The target is a ricin B lectin domain-containing protein from the fungus Mycena, and the sequence shown may be one domain of it. Ricin B-type domains are widely known as carbohydrate-binding folds.

Target sequence: MFSPWYILLATASSATAAALSRRITYAFSISDFQGHMLDLSDGGVENYTPVQSFTPANTTNQQWALISSQDSRQLWEIHNVGSGTNMAHTTALLEKPGPAIHAQVVGGNQTTWWRMSCSSEGCRFSDADSNLALTAWPETAGYPSSPVKTGFKSQALCITY

The site is a patch of loops and strand edges. At its centre are Trp137, Pro138 and Thr140, flanked on one side by Tyr143 and the stretch from Ser145 to Lys149. Phe33, His102, Lys153 and Gln155 complete the surroundings. It therefore offers aromatic and nonpolar surface, small polar side chains and two lysines.

The binder is a 63-residue minibinder that meets this patch with two helices, here called helix 2 and helix 3.

Starting binder sequence: MELDLEEKFKIPEEYREEFKEFSKKMRKELGFEDNEEDNREIYEAFVETMEEMKGPIPLLKTL

A model of the two together, with the target as the first chain:
């Protein structure tokens, strides 16, 4: 075991080999039209922790791993690096889904599938079940954050490594 | 441009400039149009944003 695959395998013990065989998970920032980042409030790990649009900070609250579904390449889990929870919304976490417009986007410990569609303008996300869009709302004066909700209007978000 | 929405939704005077700016961004950045459904959604989004960021605004809620 050498050549490009090489270096990782040739030096490994069994525990090190298991660690090196894991795929590196890329962490992304997701920003909106106002230069804010999608942010898991205070790094909360519990269900229903709000996702907000917040001024840039160098925290894992603002770092997301995009993990594609094995069954559909258009479906994505949006995994928070800091909390280990996934981007969801309050209707998706309910036992019986209700109307999902203006559902709070939150961290959740269940997988929620998001349809991702990217163009030169950015990437748009919608809930795979309801097709409602992931939307960061405008800030109001004097506050560094604003809500992130589901809605009818899609929004191009910038994904940055 | 939402010149009449402040009157329609009875926005308190102290919030009218902020509502105008919020509405402008909702239209420009999120593609909201001038129709009954979109205008209602802009108003509801503004109320929710103010409540989550600045605390409860009873006059907006009760109107």
């Amino acid at each position: 075991m050498f050549s490009p695959w090489y270096i990782l395998l040739a030096t490994a013990s069994s525990a090190t080999a298991a660690a090196l065989s894991r795929r590196i998970t890329y962490a992304f920032s997701i920003s909106d039209f106002q230069g804010h980042m999608l942010d898991l409030s205070d790094g909360g790990v519990e269900n229903y922790t709000p996702v907000q649009s917040f001024t840039p900070a160098n925290t894992t609250n603002q770092q997301w791993a995009l993990i594609s579904s094995q069954d559909s390449r258009q479906l994505w889990e949006i995994h928070n690096v800091g909390s280990g929870t996934n981007m969801a919304h309050t209707t998706a976490l309910l036992e019986k889904p209700g109307p999902a417009i203006h559902a709070q986007v939150v961290g959740g410990n269940q997988t929620t599938w998001w349809r991702m569609s990217c163009s030169s303008e950015g990437c748009r996300f919608s809930d795979a079940d309801s097709n409602l869009a992931l939307t960061a709302w405008p800030e109001t004066a004097g506050y560094p954050s604003s809500p992130v909700k589901t809605g009818f209007k899609s929004q191009a978000l910038c994904i940055t490594y | 441009m939402e010149l009449d929405l402040e009157e329609k939704f009875k926005i308190p005077e102290e919030y009218r400039e902020e509502f105008k700016e919020f509405s402008k961004k909702m239209r420009k950045e999120l593609g909201f149009e001038d129709n009954e459904e979109d205008n209602r959604e802009i108003y509801e989004a503004f109320v929710e944003t103010m409540e989550e960021m600045k605390g409860p605004i009873p006059l907006l809620k009760t109107l």

In the starting model, helix 2 of the binder lays Phe22, Lys25 and Met26 against the target's Pro138, Glu29 against Phe33, and Leu30 against Thr135 and Gln155. Helix 3 places Ala45 on Trp137, Glu48 near His102 and Lys149, and Met50 on Thr140. Structures and binding effects alike are computed by a model, not measured, so whether any of these designs really binds is unknown. Each mutant is compared with the parent sequence, the best-ranked design so far.

The first mutant, Lys25Leu, is predicted to be tolerated, with no real change in rank. Binder residue 25 sits on helix 2 and rests on the target's Pro138, and leucine keeps that contact. The positive charge has no acidic partner in the model, which may be why losing it costs little. The parent sequence stays as it was.

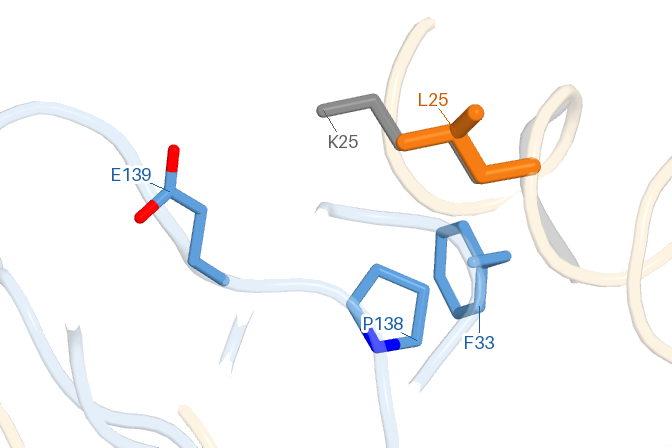
Close-up of Lys25Leu near the target's Phe33, Pro138 and Glu139, with the old side chain gray, the new one orange and the target's residues blue. These views use one predicted model apiece and draw its polar contacts as dashes; the discussion ignores those that don't recur across predictions.

The mutant Phe22Gly is strongly disfavored by the calculation. Phe22, also on helix 2, packs its ring on the target's Pro138. Glycine has no side chain to replace that ring, and the model no longer places the binder with confidence. The likely reason is lost nonpolar surface, perhaps along with a looser helix. Phe22 is retained.

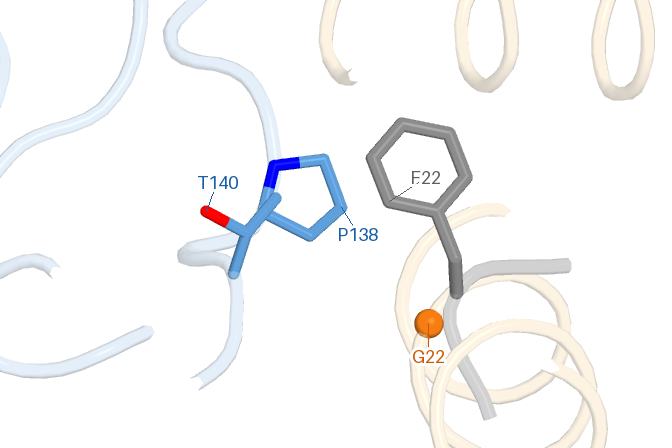
Close-up of Phe22Gly, with the target's Pro138 and Thr140.

Next comes the double mutant Lys25Glu + Glu29Leu, which ranks far worse. In the parent sequence, Lys25 lies on the target's Pro138 and Glu29 lies against Phe33. With both changed, the predicted pose is too uncertain for new contacts to be read. Leucine is tolerated at 25, so loss of the lysine alone is an unlikely culprit, but the pair does not show whether Glu25, Leu29 or their combination does the harm. Neither mutation is kept.

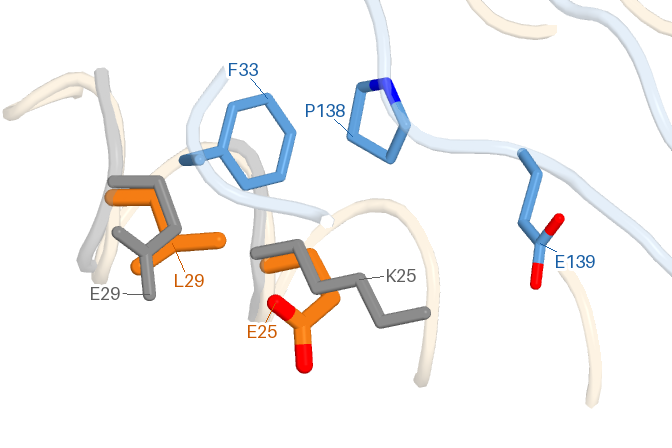
Close-up of Lys25Glu and Glu29Leu beside the target's Phe33, Pro138 and Glu139.

With Glu48Arg, on helix 3, the modelled interface deteriorates sharply. Glu48 does several jobs: it hydrogen-bonds to the target's His102, packs on His102 and Trp137, and forms a salt bridge with Lys149. Arginine reverses the charge, so attraction to Lys149 probably becomes repulsion, and no reliable pose emerges. The parent sequence keeps Glu48.

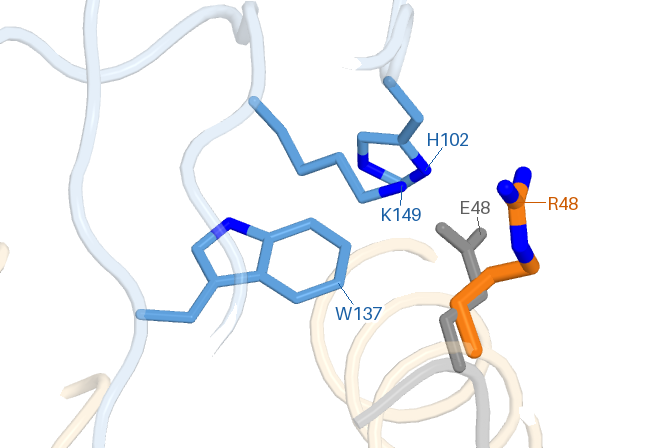
Close-up of Glu48Arg, with the target's His102, Trp137 and Lys149.

The mutant Glu52Phe + Leu59Val is computed to be neutral. Glu52, near the end of helix 3, packs on the target's Pro147 and pairs with Lys149. Phenylalanine gives up that salt bridge but spreads over Ser145, Ser146 and Pro147, while the neighbouring Met53 loses its contacts with Ser146 and Pro147. Residue 59, in a loop, has no steady contact before or after. Gained ring packing may roughly offset the lost charge pair. Neither mutation is carried forward.

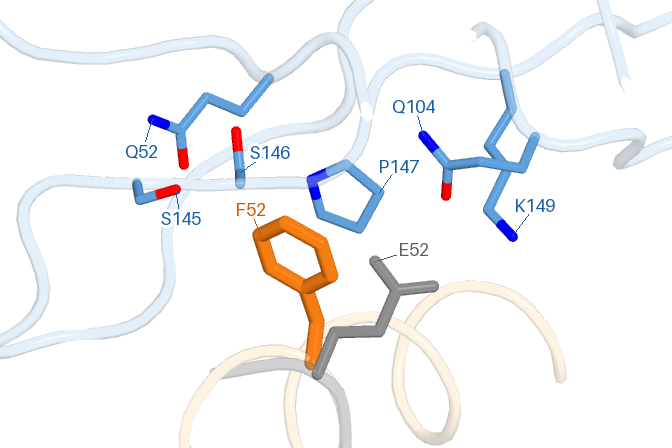
Close-up of Glu52Phe around the target's Gln52, Gln104, Ser145, Ser146, Pro147 and Lys149.

The mutant Glu37Gln + Ala45Leu is predicted to be highly damaging. Both positions are on helix 3. Glu37 has no steady contact with the target, whereas Ala45 sits directly on Trp137. Leucine is much larger than alanine and may not fit there, although the pairing leaves the blame unproven. The binder loses its confident placement, and the parent sequence is unchanged.

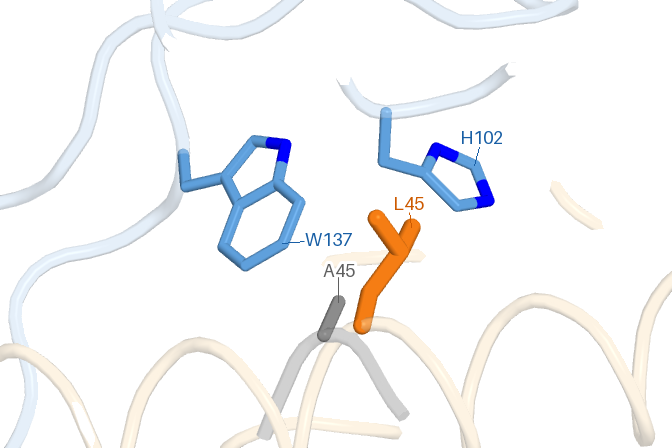
Close-up of Ala45Leu, with the target's His102 and Trp137.

Glu52Phe appears again in the mutant Lys28Glu + Glu52Phe, which ranks better and becomes the parent sequence. Phe52 now packs on the target's Gln52, Ser145, Ser146 and Pro147, in place of the old salt bridge with Lys149. Glu18 and Met53 both gain contact with Ala141, though Glu18 gives up Thr140 and its hydrogen bond to the Ala141 backbone. Residue 28, on helix 2, touches nothing steadily in either version, so the contacts do not show what the charge reversal there contributes. The gain belongs to the pair.

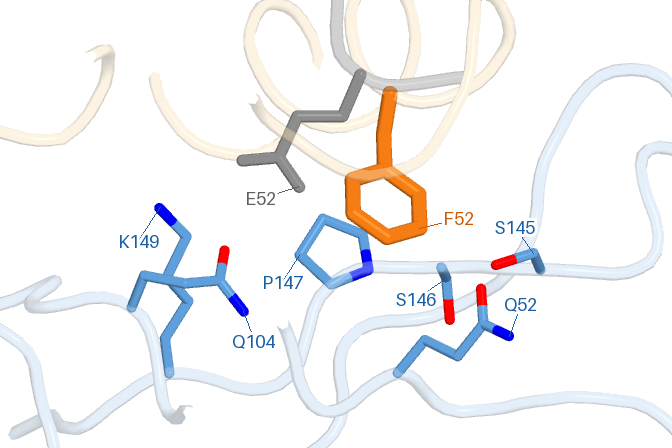
Close-up of Glu52Phe from the Lys28Glu double mutant, with the target's Gln52, Gln104, Ser145, Ser146, Pro147 and Lys149.

The mutant Glu41Asp + Ala45Glu is computed to be very unfavorable. Glu41, on helix 3, packs on and hydrogen-bonds to the target's His102, and Ala45 rests on Trp137. Aspartate is shorter and may not reach as well; glutamate at 45 puts bulk and charge where a small nonpolar group sat. Either could be responsible, and the model gives no trustworthy pose. Both mutations are dropped.

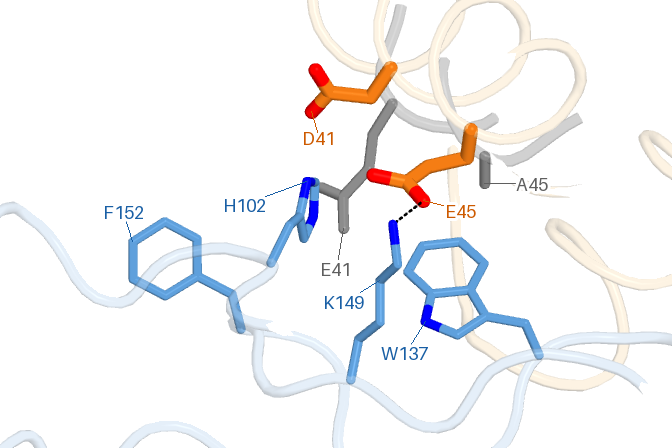
Close-up of Glu41Asp and Ala45Glu, with the target's His102, Trp137, Lys149 and Phe152.

Pro56Gln, in the loop after helix 3, ranks worse. The proline makes only a marginal contact with the target's Pro50, and glutamine makes no steady one. So slight a contact hardly explains the loss; proline's stiffening of the loop may matter more. Pro56 remains.

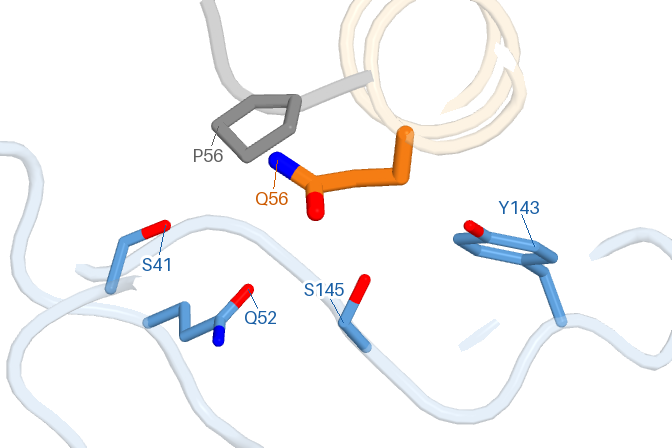
Close-up of Pro56Gln, with the target's Ser41, Gln52, Tyr143 and Ser145.

For Phe52Ile + Leu63Tyr, the calculation predicts a severe loss. In the parent sequence, Phe52 covers the target's Gln52 and the run from Ser145 to Pro147, while Leu63, at the chain's end, only grazes Leu94. Isoleucine is nonpolar but lacks the broad, flat ring, which may leave that surface poorly covered. The pose becomes unreliable, and the effect of Tyr63 cannot be separated. The parent sequence keeps both residues.

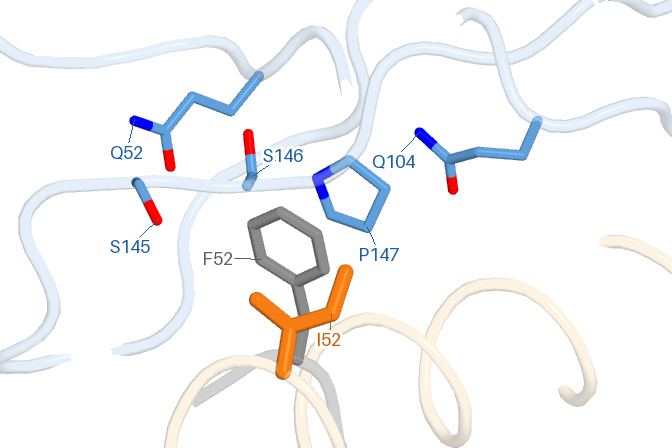
Close-up of Phe52Ile, with the target's Gln52, Gln104, Ser145, Ser146 and Pro147.

The mutant Glu44Asn + Phe46Leu is also disfavored, though less severely. Glu44 and Phe46 lie on helix 3, where they make only slight contact with the target's His102 and Thr140 respectively. Asn44 loses its touch on His102, yet Leu46 packs more fully on Thr140. The contacts alone do not account for the poorer rank, and neither mutation is adopted.

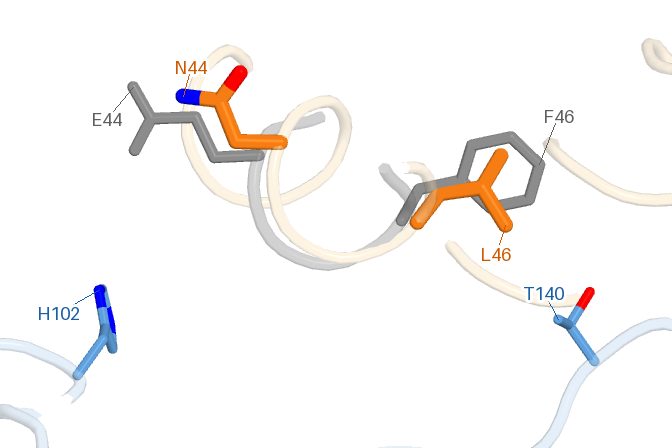
Close-up of Glu44Asn and Phe46Leu, with the target's His102 and Thr140.

Leu30Tyr, on helix 2, is predicted to be severely damaging. Leu30 packs among the target's Phe33, Thr135 and Gln155. Tyrosine is bulkier and carries a polar hydroxyl, so it probably does not fit the space that leucine fills, and confidence in the pose is lost. Leu30 stays.

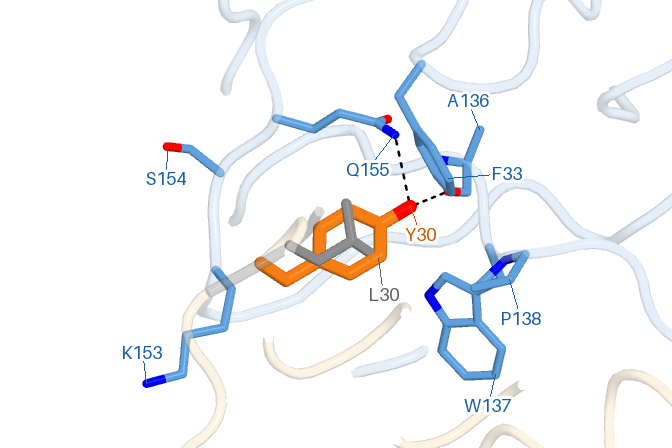
Close-up of Leu30Tyr, with the target's Phe33, Ala136, Trp137, Pro138, Lys153, Ser154 and Gln155.

The mutant Glu41Gln + Met53Val is predicted to be advantageous, and it replaces the parent sequence. Gln41 still packs on the target's His102 but without the hydrogen bond. Val53 keeps its packing on Tyr143 while losing Thr140, Ala141 and a hydrogen bond from the binder's own backbone to Tyr143. Elsewhere, Phe22 gains Thr140 and Lys54 gains Tyr143. These gains may help, but the contact changes are mixed and do not settle which mutation matters.

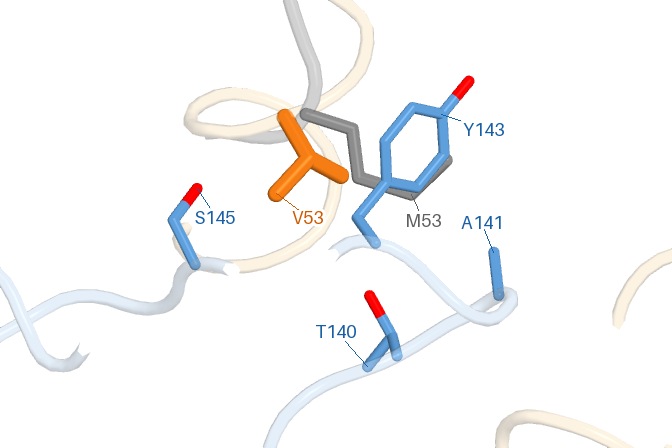
Close-up of Met53Val, with the target's Thr140, Ala141, Tyr143 and Ser145.

Ala45Val, tested alone, ranks far worse. Valine is only modestly larger than alanine and just as nonpolar, yet the binder can no longer be placed confidently over the target's Trp137. Tight space is the simplest inference, and it also fits the failures of the mutants carrying leucine and glutamate here. Ala45 is kept.

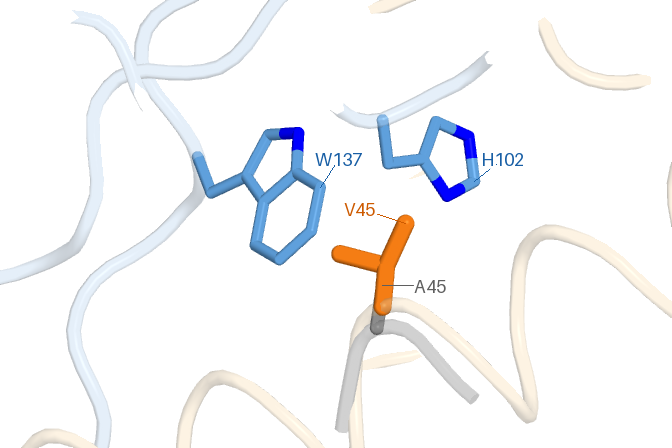
Close-up of Ala45Val, with the target's His102 and Trp137.

The mutant Glu29Asn + Gln41Glu leaves the predicted ranking essentially level. Asn29 still packs on the target's Phe33. Glu41 regains its hydrogen bond to His102, and Glu48 gains one there too, while Phe22 loses Thr140. The added polar contacts bring no net benefit, perhaps because other changes offset them. The parent sequence retains Glu29 and Gln41.

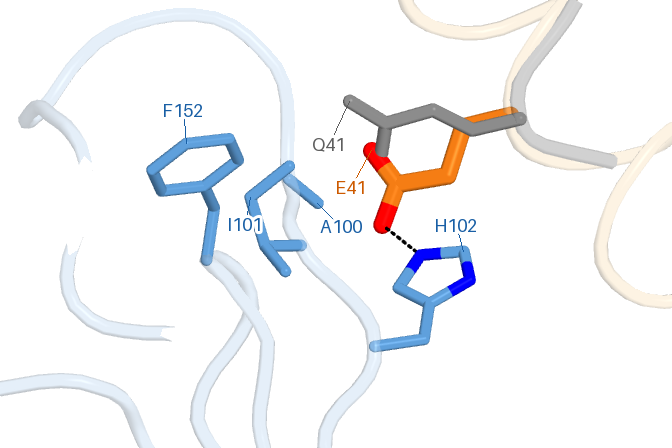
Close-up of Gln41Glu, with the target's Ala100, Ile101, His102 and Phe152.

Phe32Tyr, in the loop between the helices, is likewise computed to be neutral. Either aromatic ring packs on the target's Lys153, so the added hydroxyl seems to matter little, and Phe22 loses its contact with Thr140. Phe32 stays in place.

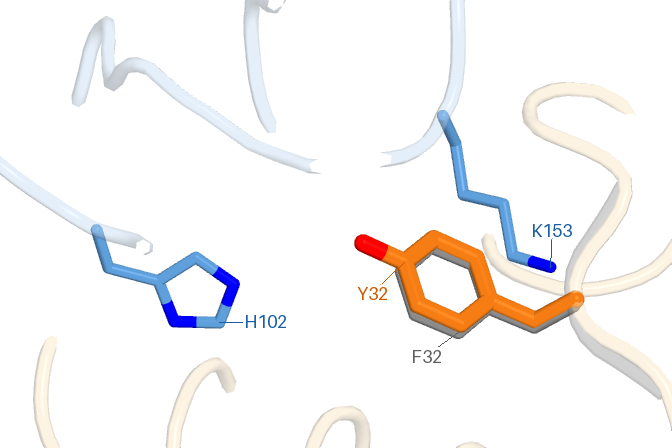
Close-up of Phe32Tyr, with the target's His102 and Lys153.

With Met50Leu, on helix 3, the modelled interface improves, and the mutation is carried forward. Leucine packs on the target's Thr140 just as methionine does, while Phe22 loses Thr140 and Phe52 loses Ser145. The contacts therefore do not explain the gain. One possibility is that leucine, being less flexible, pays less to be held in place.

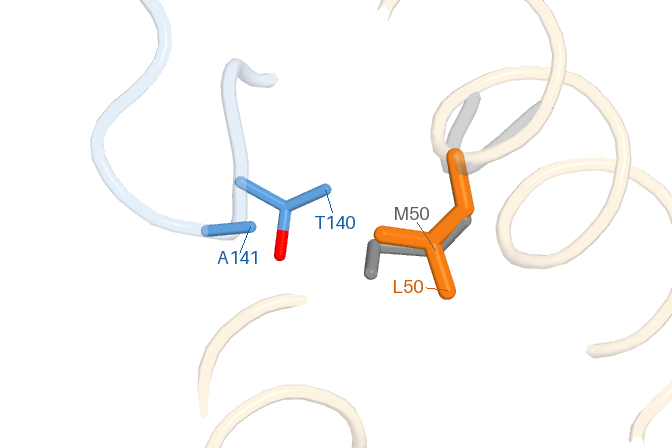
Close-up of Met50Leu, with the target's Thr140 and Ala141.

This last mutant is the best design overall. It differs from the starting binder by Lys28Glu, Gln41 in place of Glu41, Met50Leu, Glu52Phe and Met53Val, and is predicted to rank far better.

Best binder sequence: MELDLEEKFKIPEEYREEFKEFSKKMREELGFEDNEEDNRQIYEAFVETLEFVKGPIPLLKTL

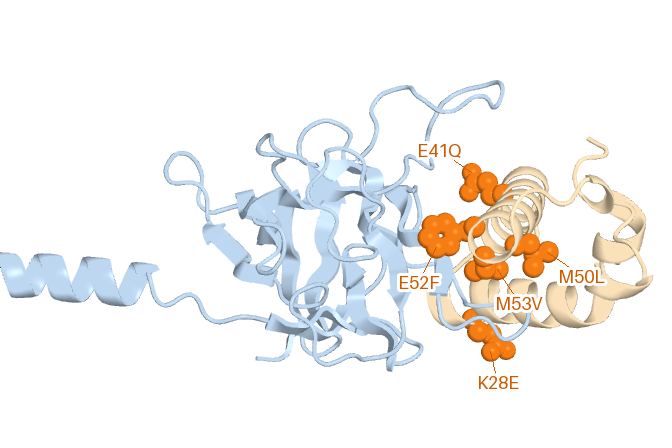
The whole complex, with the target pale blue, the binder pale orange and the side chains that differ from the start shown as orange spheres.

What this target wants, as far as the predictions show, is a close nonpolar fit framed by a few well-placed charges. On helix 2, they favor a large ring at 22 over Pro138 and leucine at 30 near Phe33, Thr135 and Gln155; glycine and tyrosine, respectively, fail there. Position 25 accepts lysine or leucine, while glutamate is suspect only from a double mutant. At 29, glutamate and asparagine both seem workable.

On helix 3, position 45 calls for alanine against Trp137, since every larger side chain tried there accompanies a severe loss. Position 48 needs a negative charge facing Lys149, not a positive one. Position 50 favors leucine over methionine on Thr140. Phenylalanine at 52 looks useful beside Ser146 and Pro147, and valine at 53 suits Tyr143, but both rest on paired mutations. At 41, glutamine and glutamate appear nearly interchangeable near His102. In the loops, 32 accepts either phenylalanine or tyrosine on Lys153, and proline is preferred at 56. The predictions warn most clearly against adding bulk over Trp137, stripping the ring from Pro138 and placing positive charge beside Lys149.